Editing an antibody Fv against a Methanoplanus pathogenicity locus protein

The starting design is an antibody Fv that sits with both chains against a largely helical surface of the pathogenicity locus protein from Methanoplanus sp. FWC-SCC4. All structures and changes in binding described here come from computation, not measurement.

Target, possibly one domain of the protein: MELTDIPGVGRTIAADLREAGYSSVSDLKGEVPEDIFFKINYLHRGNVHRSFLYVLRSAVYYADNIESRCLDPELLQWWKWMDG

Starting design: VH: DVQLQESGPSLVKPSQTLSLTCSVTGDSDTEDQWSWIRKFPGNRLEYMGYVFDEDYTSYNPSLKSRISITRDTSKNQYYLDLNSVTTEDTATYYCANQYLLYWGQGTLVTVSA VL: DIVLTQSPATLSVTPGNSVSLSCRASQSIRDYVHWYQQKSHESPRLLIKYANRPESGIPSRFRGRGRGTRFRLSINSVETEDFGMYFCQQFRGRHRTFGGGTKLEIK

The two are predicted to dock like this:
């Protein structure tokens, strides 16, 4: 499965993920979204909006659950993953 | 570039709270995580914790009941509070940005009766 | 939880010779390892990010390699300004730790 198959992950986010060493949906399975965010943010010298962390949380959820029978469509929306 | 400067007392008595301030200057608008690290006598480094944004913190488990890291975005400052100190808390304290690329100069804090 | 073991604790070398410093993690941390140099009376200086990516301005004689649990920092042709402490640091997950350090000293 391609990274762009993940809802909320377009060409730009997929390129960022590949640069960070995450080339496929399976590479995201079991990952910690904060680790990925900090790595991408570091590689881009801090020029990444906080909402990207929320997209990553949704993307890891997708990767963790795409092979199961129970994907919750609401959890594919990045704003459902905001802190608070 | 980002510049960091630690400030606070150099001497604290046992059982008191150690409070330090990190003042941040320069182009820091893209930095969302601020860290505290300390170096003990004998050159051992310990990562103490960070604050990410206003409400997301991560603390070294060995310090979890004693540590608080907070920020004041209006002053471009962030703070370390370490409660109930002992002589084993004597160390040089550093603040650093989210990638530990920019470090303060460090401030020696001695805990002594 | 994740323990970083650096070896040797002290490494004595004549300038011009090459060295390799070891950092071992108690569990896999992918490439989530940074290497720092700290000279006397200075703040730590980031050398290598994410196991093998040199920070800007770092001399090419410093090279990092490794992935998973075993990491090395190589210094080709050690110069007199290279003596000091070297630390690896892991940042996989929320808790971050430093290794115990390797002291690089003149032989």
């Amino acid at each position: 499965m391609e990274l762009t198959d993940i809802p909320g992950v377009g060409r730009t986010i997929a390129a960022d993920l590949r640069e960070a060493g995450y080339s496929s949906v399976s590479d995201l399975k079991g990952e910690v979204p904060e680790d990925i965010f900090f790595k991408i943010n570091y590689l881009h010298r801090g020029n990444v909006h906080r909402s990207f962390l929320y997209v990553l949380r949704s993307a890891v959820y997708y990767a963790d659950n795409i092979e199961s029978r129970c994907l919750d469509p609401e959890l594919l929306q990045w704003w459902k993953w905001m802190d608070g | 570039d980002v510049q960091l400067q630690e400030s606070g007392p150099s001497l604290v008595k046992p059982s008191q709270t150690l409070s330090l301030t990190c003042s941040v200057t320069g182009d820091s608008d893209t930095e969302d995580q601020w860290s505290w690290i300390r170096k003990f006598p004998g050159n051992r480094l310990e990562y103490m914790g960070y604050v990410f944004d206003e409400d997301y913190t991560s603390y070294n488990p060995s310090l979890k009941s004693r540590i608080s890291i907070t920020r004041d975005t209006s002053k471009n400052q962030y703070y370390l509070d370490l409660n109930s100190v002992t002589t084993e808390d004597t160390a040089t304290y550093y603040c650093a940005n989210q990638y530990l690329l920019y470090w303060g100069q460090g401030t020696l804090v001695t805990v002594s009766a | 939880d994740i323990v970083l073991t650096q070896s040797p604790a002290t490494l004595s070398v004549t300038p011009g010779n090459s060295v390799s410093l070891s950092c071992r993690a108690s569990q896999s941390i992918r490439d989530y390892v940074h290497w720092y140099q700290q000279k006397s009376h200075e703040s730590p200086r980031l050398l290598i990010k994410y196991a093998n990516r040199p920070e800007s301005g770092i001399p090419s004689r410093f090279r990092g390699r490794g992935r998973g649990t075993r990491f090395r920092l190589s210094i080709n042709s050690v110069e007199t300004e290279d003596f000091g402490m070297y630390f690896c640091q892991q940042f996989r997950g929320r808790h971050r730790t430093f290794g115990g350090g390797t002291k690089l000293e003149i032989k």

Binder residues carry the prefix H: (heavy chain) or L: (light chain), and target residues carry none. Numbering runs sequentially along each chain.

H:Q33, H:F52 and H:Y99 gather around target F38, while H:Y99, L:K49 and L:Y50 lie against Y42. L:Y32 hydrogen-bonds to Y22 and rests on K39. Salt bridges join H:D53 to R50, L:D31 to K39 and L:R92 to E31. Each trial is compared with the best design so far, called the reference.

Trial 1 changes Q to D at position H:33, F to Q at H:52, D to K at H:53 and G to R at L:93. Predicted binding is about the same, and the reference stays. The pose shifts, and the edited heavy-chain positions give up their contacts with F37, F38, R50 and L53. In CDR-L3, L:R93 gains a salt bridge to E31 and a hydrogen bond to the G30 backbone, which may offset those losses.

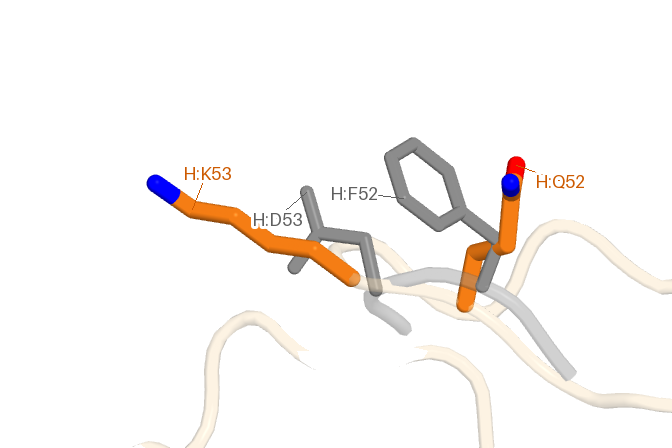
F to Q at H:52 and D to K at H:53, with no target residue near enough to draw; close-ups show old side chains in gray, new ones in orange and target residues in blue. Throughout, dashed lines are the polar contacts of just the one model drawn; the text counts only contacts that most of the models share.

Trial 2, Y to W at position L:32 in CDR-L1, is predicted to weaken binding. The variant cannot be placed reliably on the target. Tryptophan is bulkier than tyrosine and lacks its hydroxyl, so it may fit poorly beside Y22 and K39.

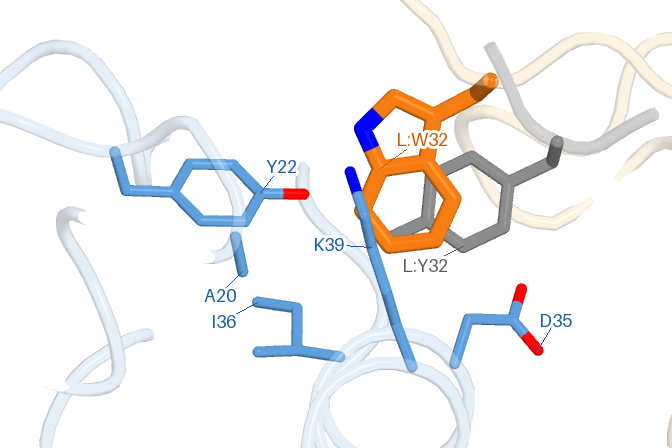
Y to W at L:32, with target A20, Y22, D35, I36 and K39.

Trial 3, F to W at position L:91 in CDR-L3, is predicted to strengthen binding greatly, and this design becomes the reference. Both rings only graze D35, so direct contacts do not explain the gain. Elsewhere, H:D55 forms a salt bridge with R50 and L:Y32 bonds to the D35 backbone, suggesting that the larger ring adjusts how the Fv sits.

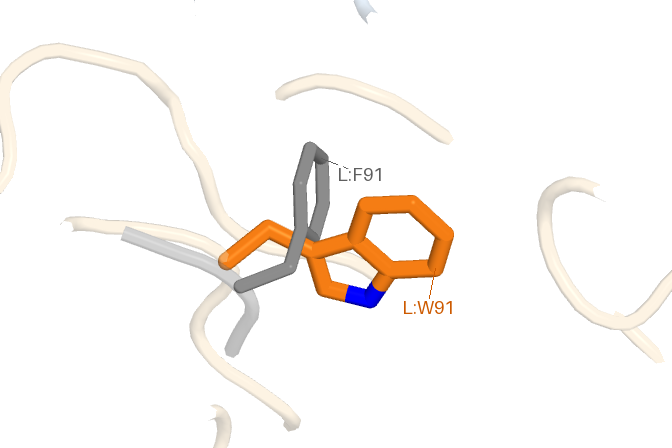
F to W at L:91, with no target residue close enough to draw.

Trial 4 combines D to Q at position H:53, Y to S at H:56, K to I at L:49 and Y to D at L:50. The set is predicted to diminish binding sharply, and no dependable pose emerges. The old CDR-H2 residues held R50 by a salt bridge and E34 by a hydrogen bond, and both light-chain residues lay against Y42. Disturbing several sites together probably costs too much, though no single edit can be blamed.

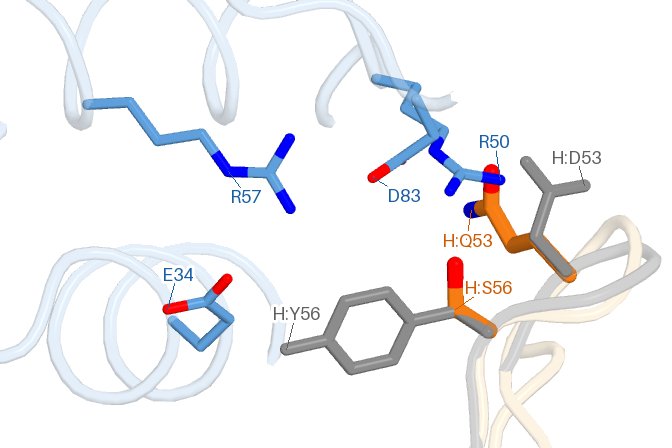
Y to S at H:56 and D to Q at H:53, overlaid on the earlier pose with target E34, R50, R57 and D83.

Trial 5 changes Q to A at position H:33, D to T at H:55, L to G at H:100 and P to R at L:54. Together they are predicted to boost binding, and all are carried forward. In CDR-H1, the small alanine packs against F38 where glutamine only brushed it, and H:Q98 now reaches that ring too. H:T55 gives up the salt bridge to R50, while the other two positions make no lasting contact before or after. A closer fit around F38 is a plausible cause.

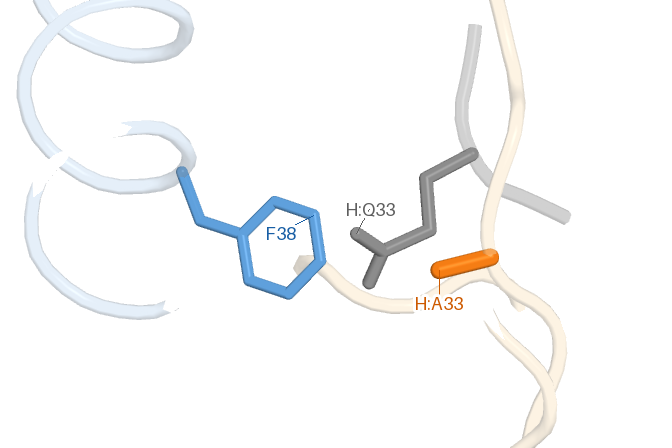
Q to A at H:33, with target F38.

Trial 6 pairs D to Q at position L:31 with R to H at L:96, and is predicted to weaken binding severely. The variant's placement is uncertain. Neutral glutamine cannot keep the CDR-L1 salt bridge to K39, and histidine shortens and largely neutralizes a CDR-L3 side chain that lightly touched D35 and F38. Either loss of charge could matter.

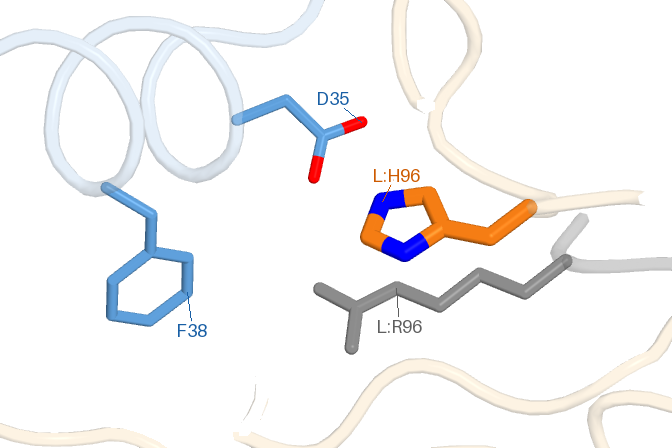
R to H at L:96, with target D35 and F38.

In trial 7, D to N at position H:32, Q to R at H:98 and Y to F at L:32 are predicted to diminish binding. H:32 stays off the target, and H:98 still meets F38. L:F32 keeps the packing against D35 and K39 but, lacking a hydroxyl, loses the hydrogen bond to Y22. That loss, along with the lost bond from H:Y99 to the F38 backbone, may outweigh new salt bridges to R45 and D35.

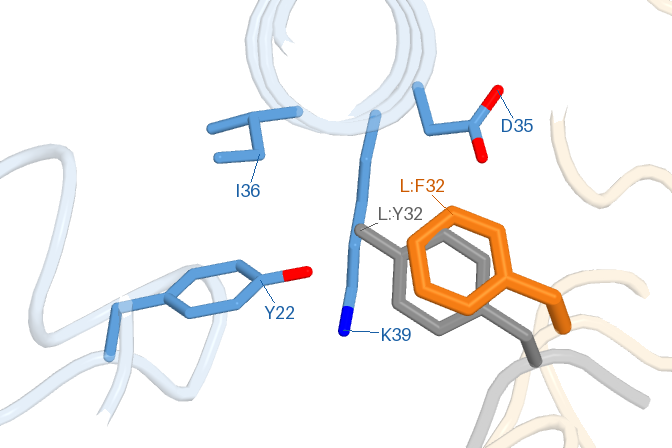
Y to F at L:32, with target Y22, D35, I36 and K39.

Trial 8 changes Q to Y at position H:98, Y to M at H:99 and R to I at L:53. Binding is predicted to weaken greatly. In CDR-H3, H:Y99 lay against F38 and Y42 and hydrogen-bonded to N41 and the F38 backbone, and methionine keeps none of this. H:Y98 adds a bond to D35, and L:53 trades L43 for Y42, but the new contacts apparently do not compensate.

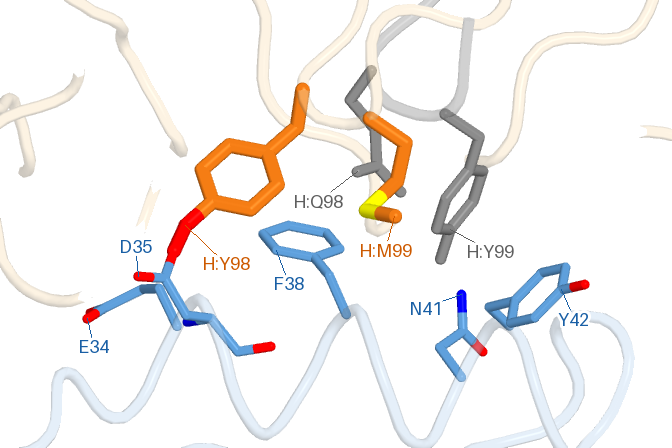
Y to M at H:99 and Q to Y at H:98, with target E34, D35, F38, N41 and Y42.

Trial 9 brings together Y to M at position H:50, Y to P at L:32 and R to S at L:92, and is predicted to diminish binding steeply. H:M50 preserves the contact with F38. However, proline loses Y22, D35 and K39, and serine loses the salt bridge to E31, making the light-chain edits the likelier causes.

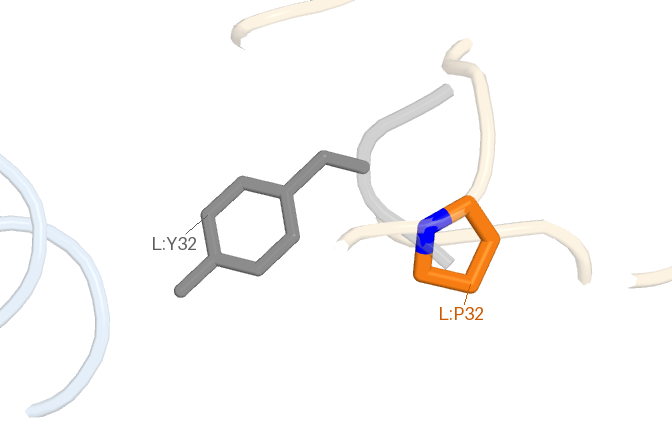
Y to P at L:32, with the old binder overlaid on the new pose and no target residue in drawing range.

Trial 10, F to M at position H:52 in CDR-H2, leaves predicted binding essentially unchanged and is not kept. Methionine retains F38, R50 and L53 and exchanges E34 for F37. A flexible nonpolar side chain seems to serve here as well as a ring.

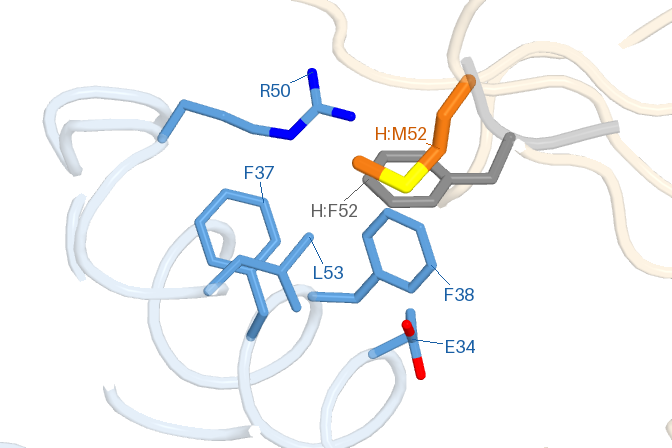
F to M at H:52, with target E34, F37, F38, R50 and L53.

Trial 11 changes Y to D at position L:32, which is predicted to weaken binding. Aspartate loses the bond to Y22 and the packing on D35, and it scarcely reaches K39. Its charge might suit that lysine, but it appears too short to replace the ring and may be repelled by D35.

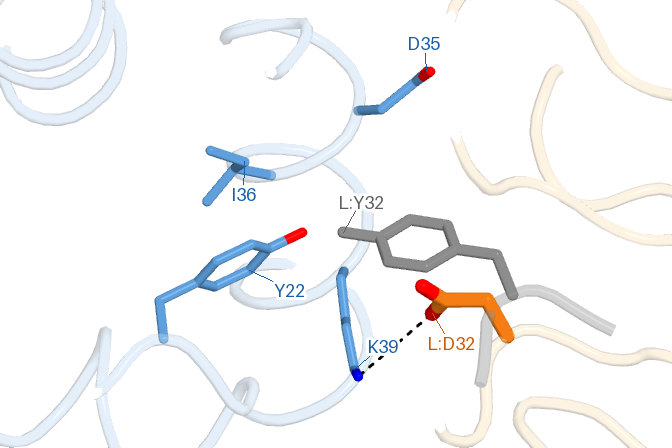
Y to D at L:32, with target Y22, D35, I36 and K39.

In trial 12, Y to M at position H:99 and Y to V at L:32 are predicted to diminish binding. Methionine keeps only the contact with Y42, and valine has no stable partner on the target. Neither offers tyrosine's broad ring or hydroxyl, which probably accounts for the decline.

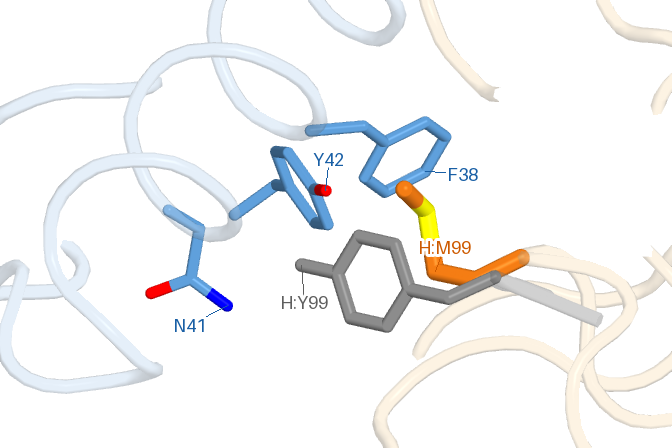
Y to M at H:99, with target F38, N41 and Y42.

Trial 13, Y to R at position H:56 in CDR-H2, is predicted to make little difference, so the reference stands. Arginine replaces ring packing on E34 with salt bridges to E34 and D83, but it also approaches the positive R57. The gains and costs may cancel.

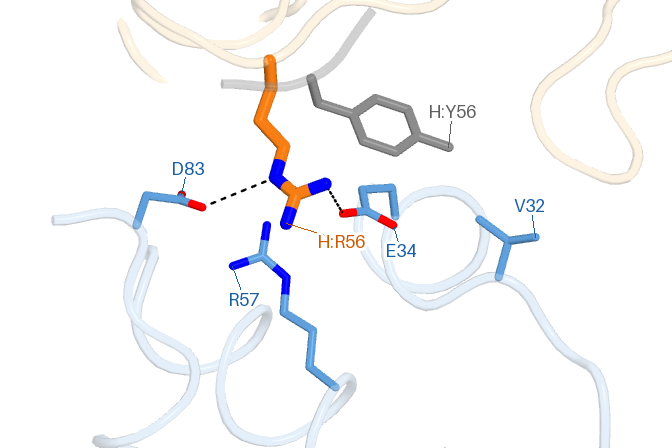
Y to R at H:56, with target V32, E34, R57 and D83.

Trial 14 pairs E to N at position H:31 with G to R at L:93. The pair is predicted to strengthen binding and enters the reference. Where glutamate had no settled contact, the shorter, neutral asparagine lies against F37 and N41 and hydrogen-bonds to N41, R50 and the V48 backbone. Its CDR-H1 neighbor H:D29 now engages N41, G46 and N47. L:R93 loses glycine's backbone bond to D35 and only skims V32 and D35, so the contacts point to H:N31, although no variant isolates it.

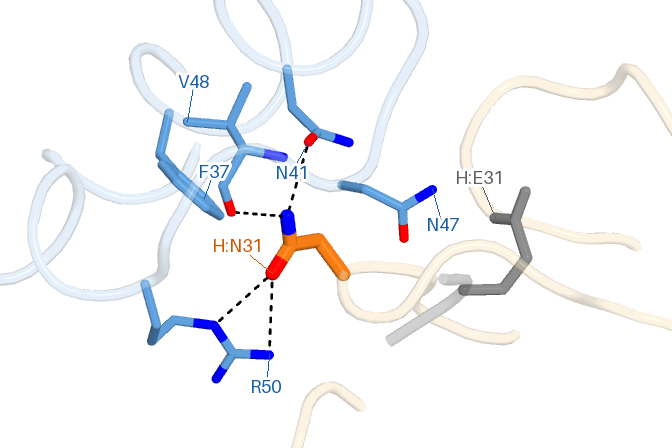
E to N at H:31, with the old binder overlaid on the new pose beside target F37, N41, N47, V48 and R50.

Trial 15 changes Y to I at position H:50, R to Y at L:30, Y to L at L:32 and R to H at L:53. These edits are predicted to weaken binding by a wide margin. H:50 loses F38, L:30 loses G21 and Y22, and L:53 loses L43, while L:L32 holds only K39. The salt bridge from H:D53 also moves from R50 to R57. The decline likely reflects losses spread across both chains.

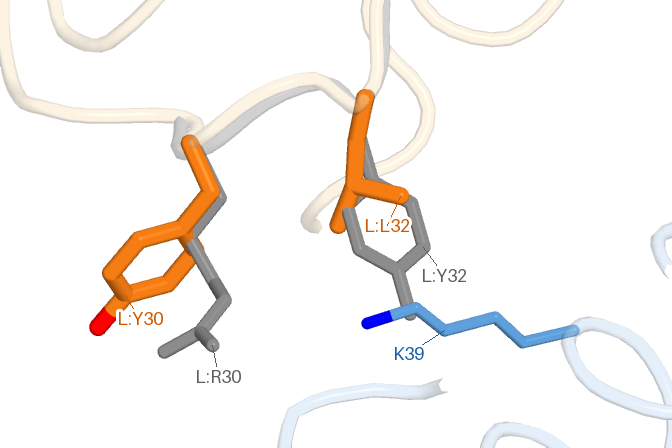
Y to L at L:32 and R to Y at L:30, with the old binder overlaid on the new pose beside target K39.

Trial 16 changes F to L at position H:52, Q to I at H:98 and R to Y at L:53. The combination is predicted to boost binding and is kept. Isoleucine packs against F38, which glutamine only grazed in the reference, and the CDR-L2 tyrosine covers Y42 as well as L43. H:L52 keeps R50 but loses F38 and L53. Elsewhere, H:A33 meets F38 and L:R94 forms a salt bridge with E34. Better nonpolar contact with the two target rings may explain the gain.

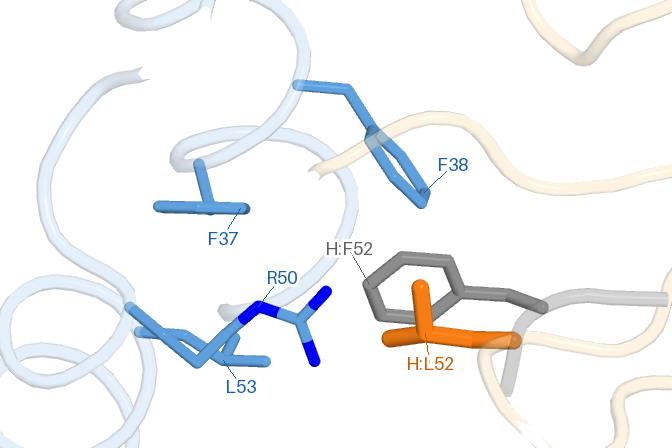
F to L at H:52, with target F37, F38, R50 and L53.

The design from trial 16 is the best overall and also carries the edits of trials 3, 5 and 14. Its interface is modelled with confidence, and it is predicted to bind far more strongly than the start.

Final design: VH: DVQLQESGPSLVKPSQTLSLTCSVTGDSDTNDAWSWIRKFPGNRLEYMGYVLDETYTSYNPSLKSRISITRDTSKNQYYLDLNSVTTEDTATYYCANIYGLYWGQGTLVTVSA VL: DIVLTQSPATLSVTPGNSVSLSCRASQSIRDYVHWYQQKSHESPRLLIKYANYRESGIPSRFRGRGRGTRFRLSINSVETEDFGMYFCQQWRRRHRTFGGGTKLEIK

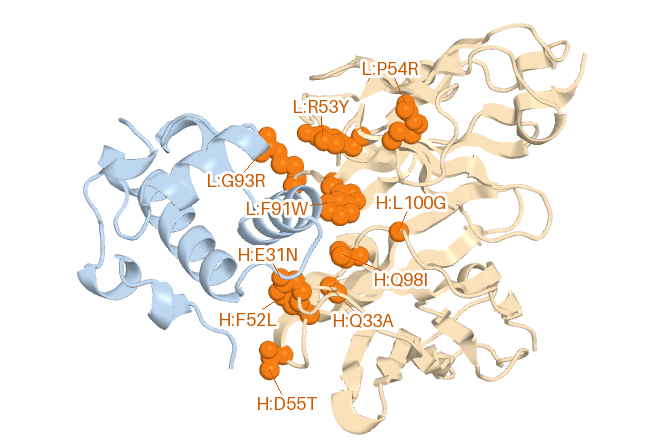
The final complex, with the target in pale blue, the binder in pale orange and side chains that differ from the start as orange spheres.

The predictions favor a binder that surrounds target F38 and Y42 with nonpolar and aromatic side chains. H:A33, H:Y50, H:I98, H:Y99 and L:W91 enclose F38, while H:Y99, L:Y50 and L:Y53 cover Y42. Tryptophan at L:91 is the only improvement traced to a single edit. Tyrosine is preferred at L:32, where it both packs and hydrogen-bonds, and probably at H:99, although that position changes only alongside others.

Around this core, the predictions favor a short neutral amide at H:31 and complementary charges: L:D31 for K39, H:D53 for R50, and arginines at L:92, L:94 and L:96 for E31, E34 and D35. There is some latitude at H:52, which accepts methionine or leucine, and at H:56, where arginine adds salt bridges without a predicted gain. The changes to avoid are replacing L:Y32, which lowers predicted binding in every variant tried, exchanging H:Y99 for methionine, and stripping several light-chain contacts at once.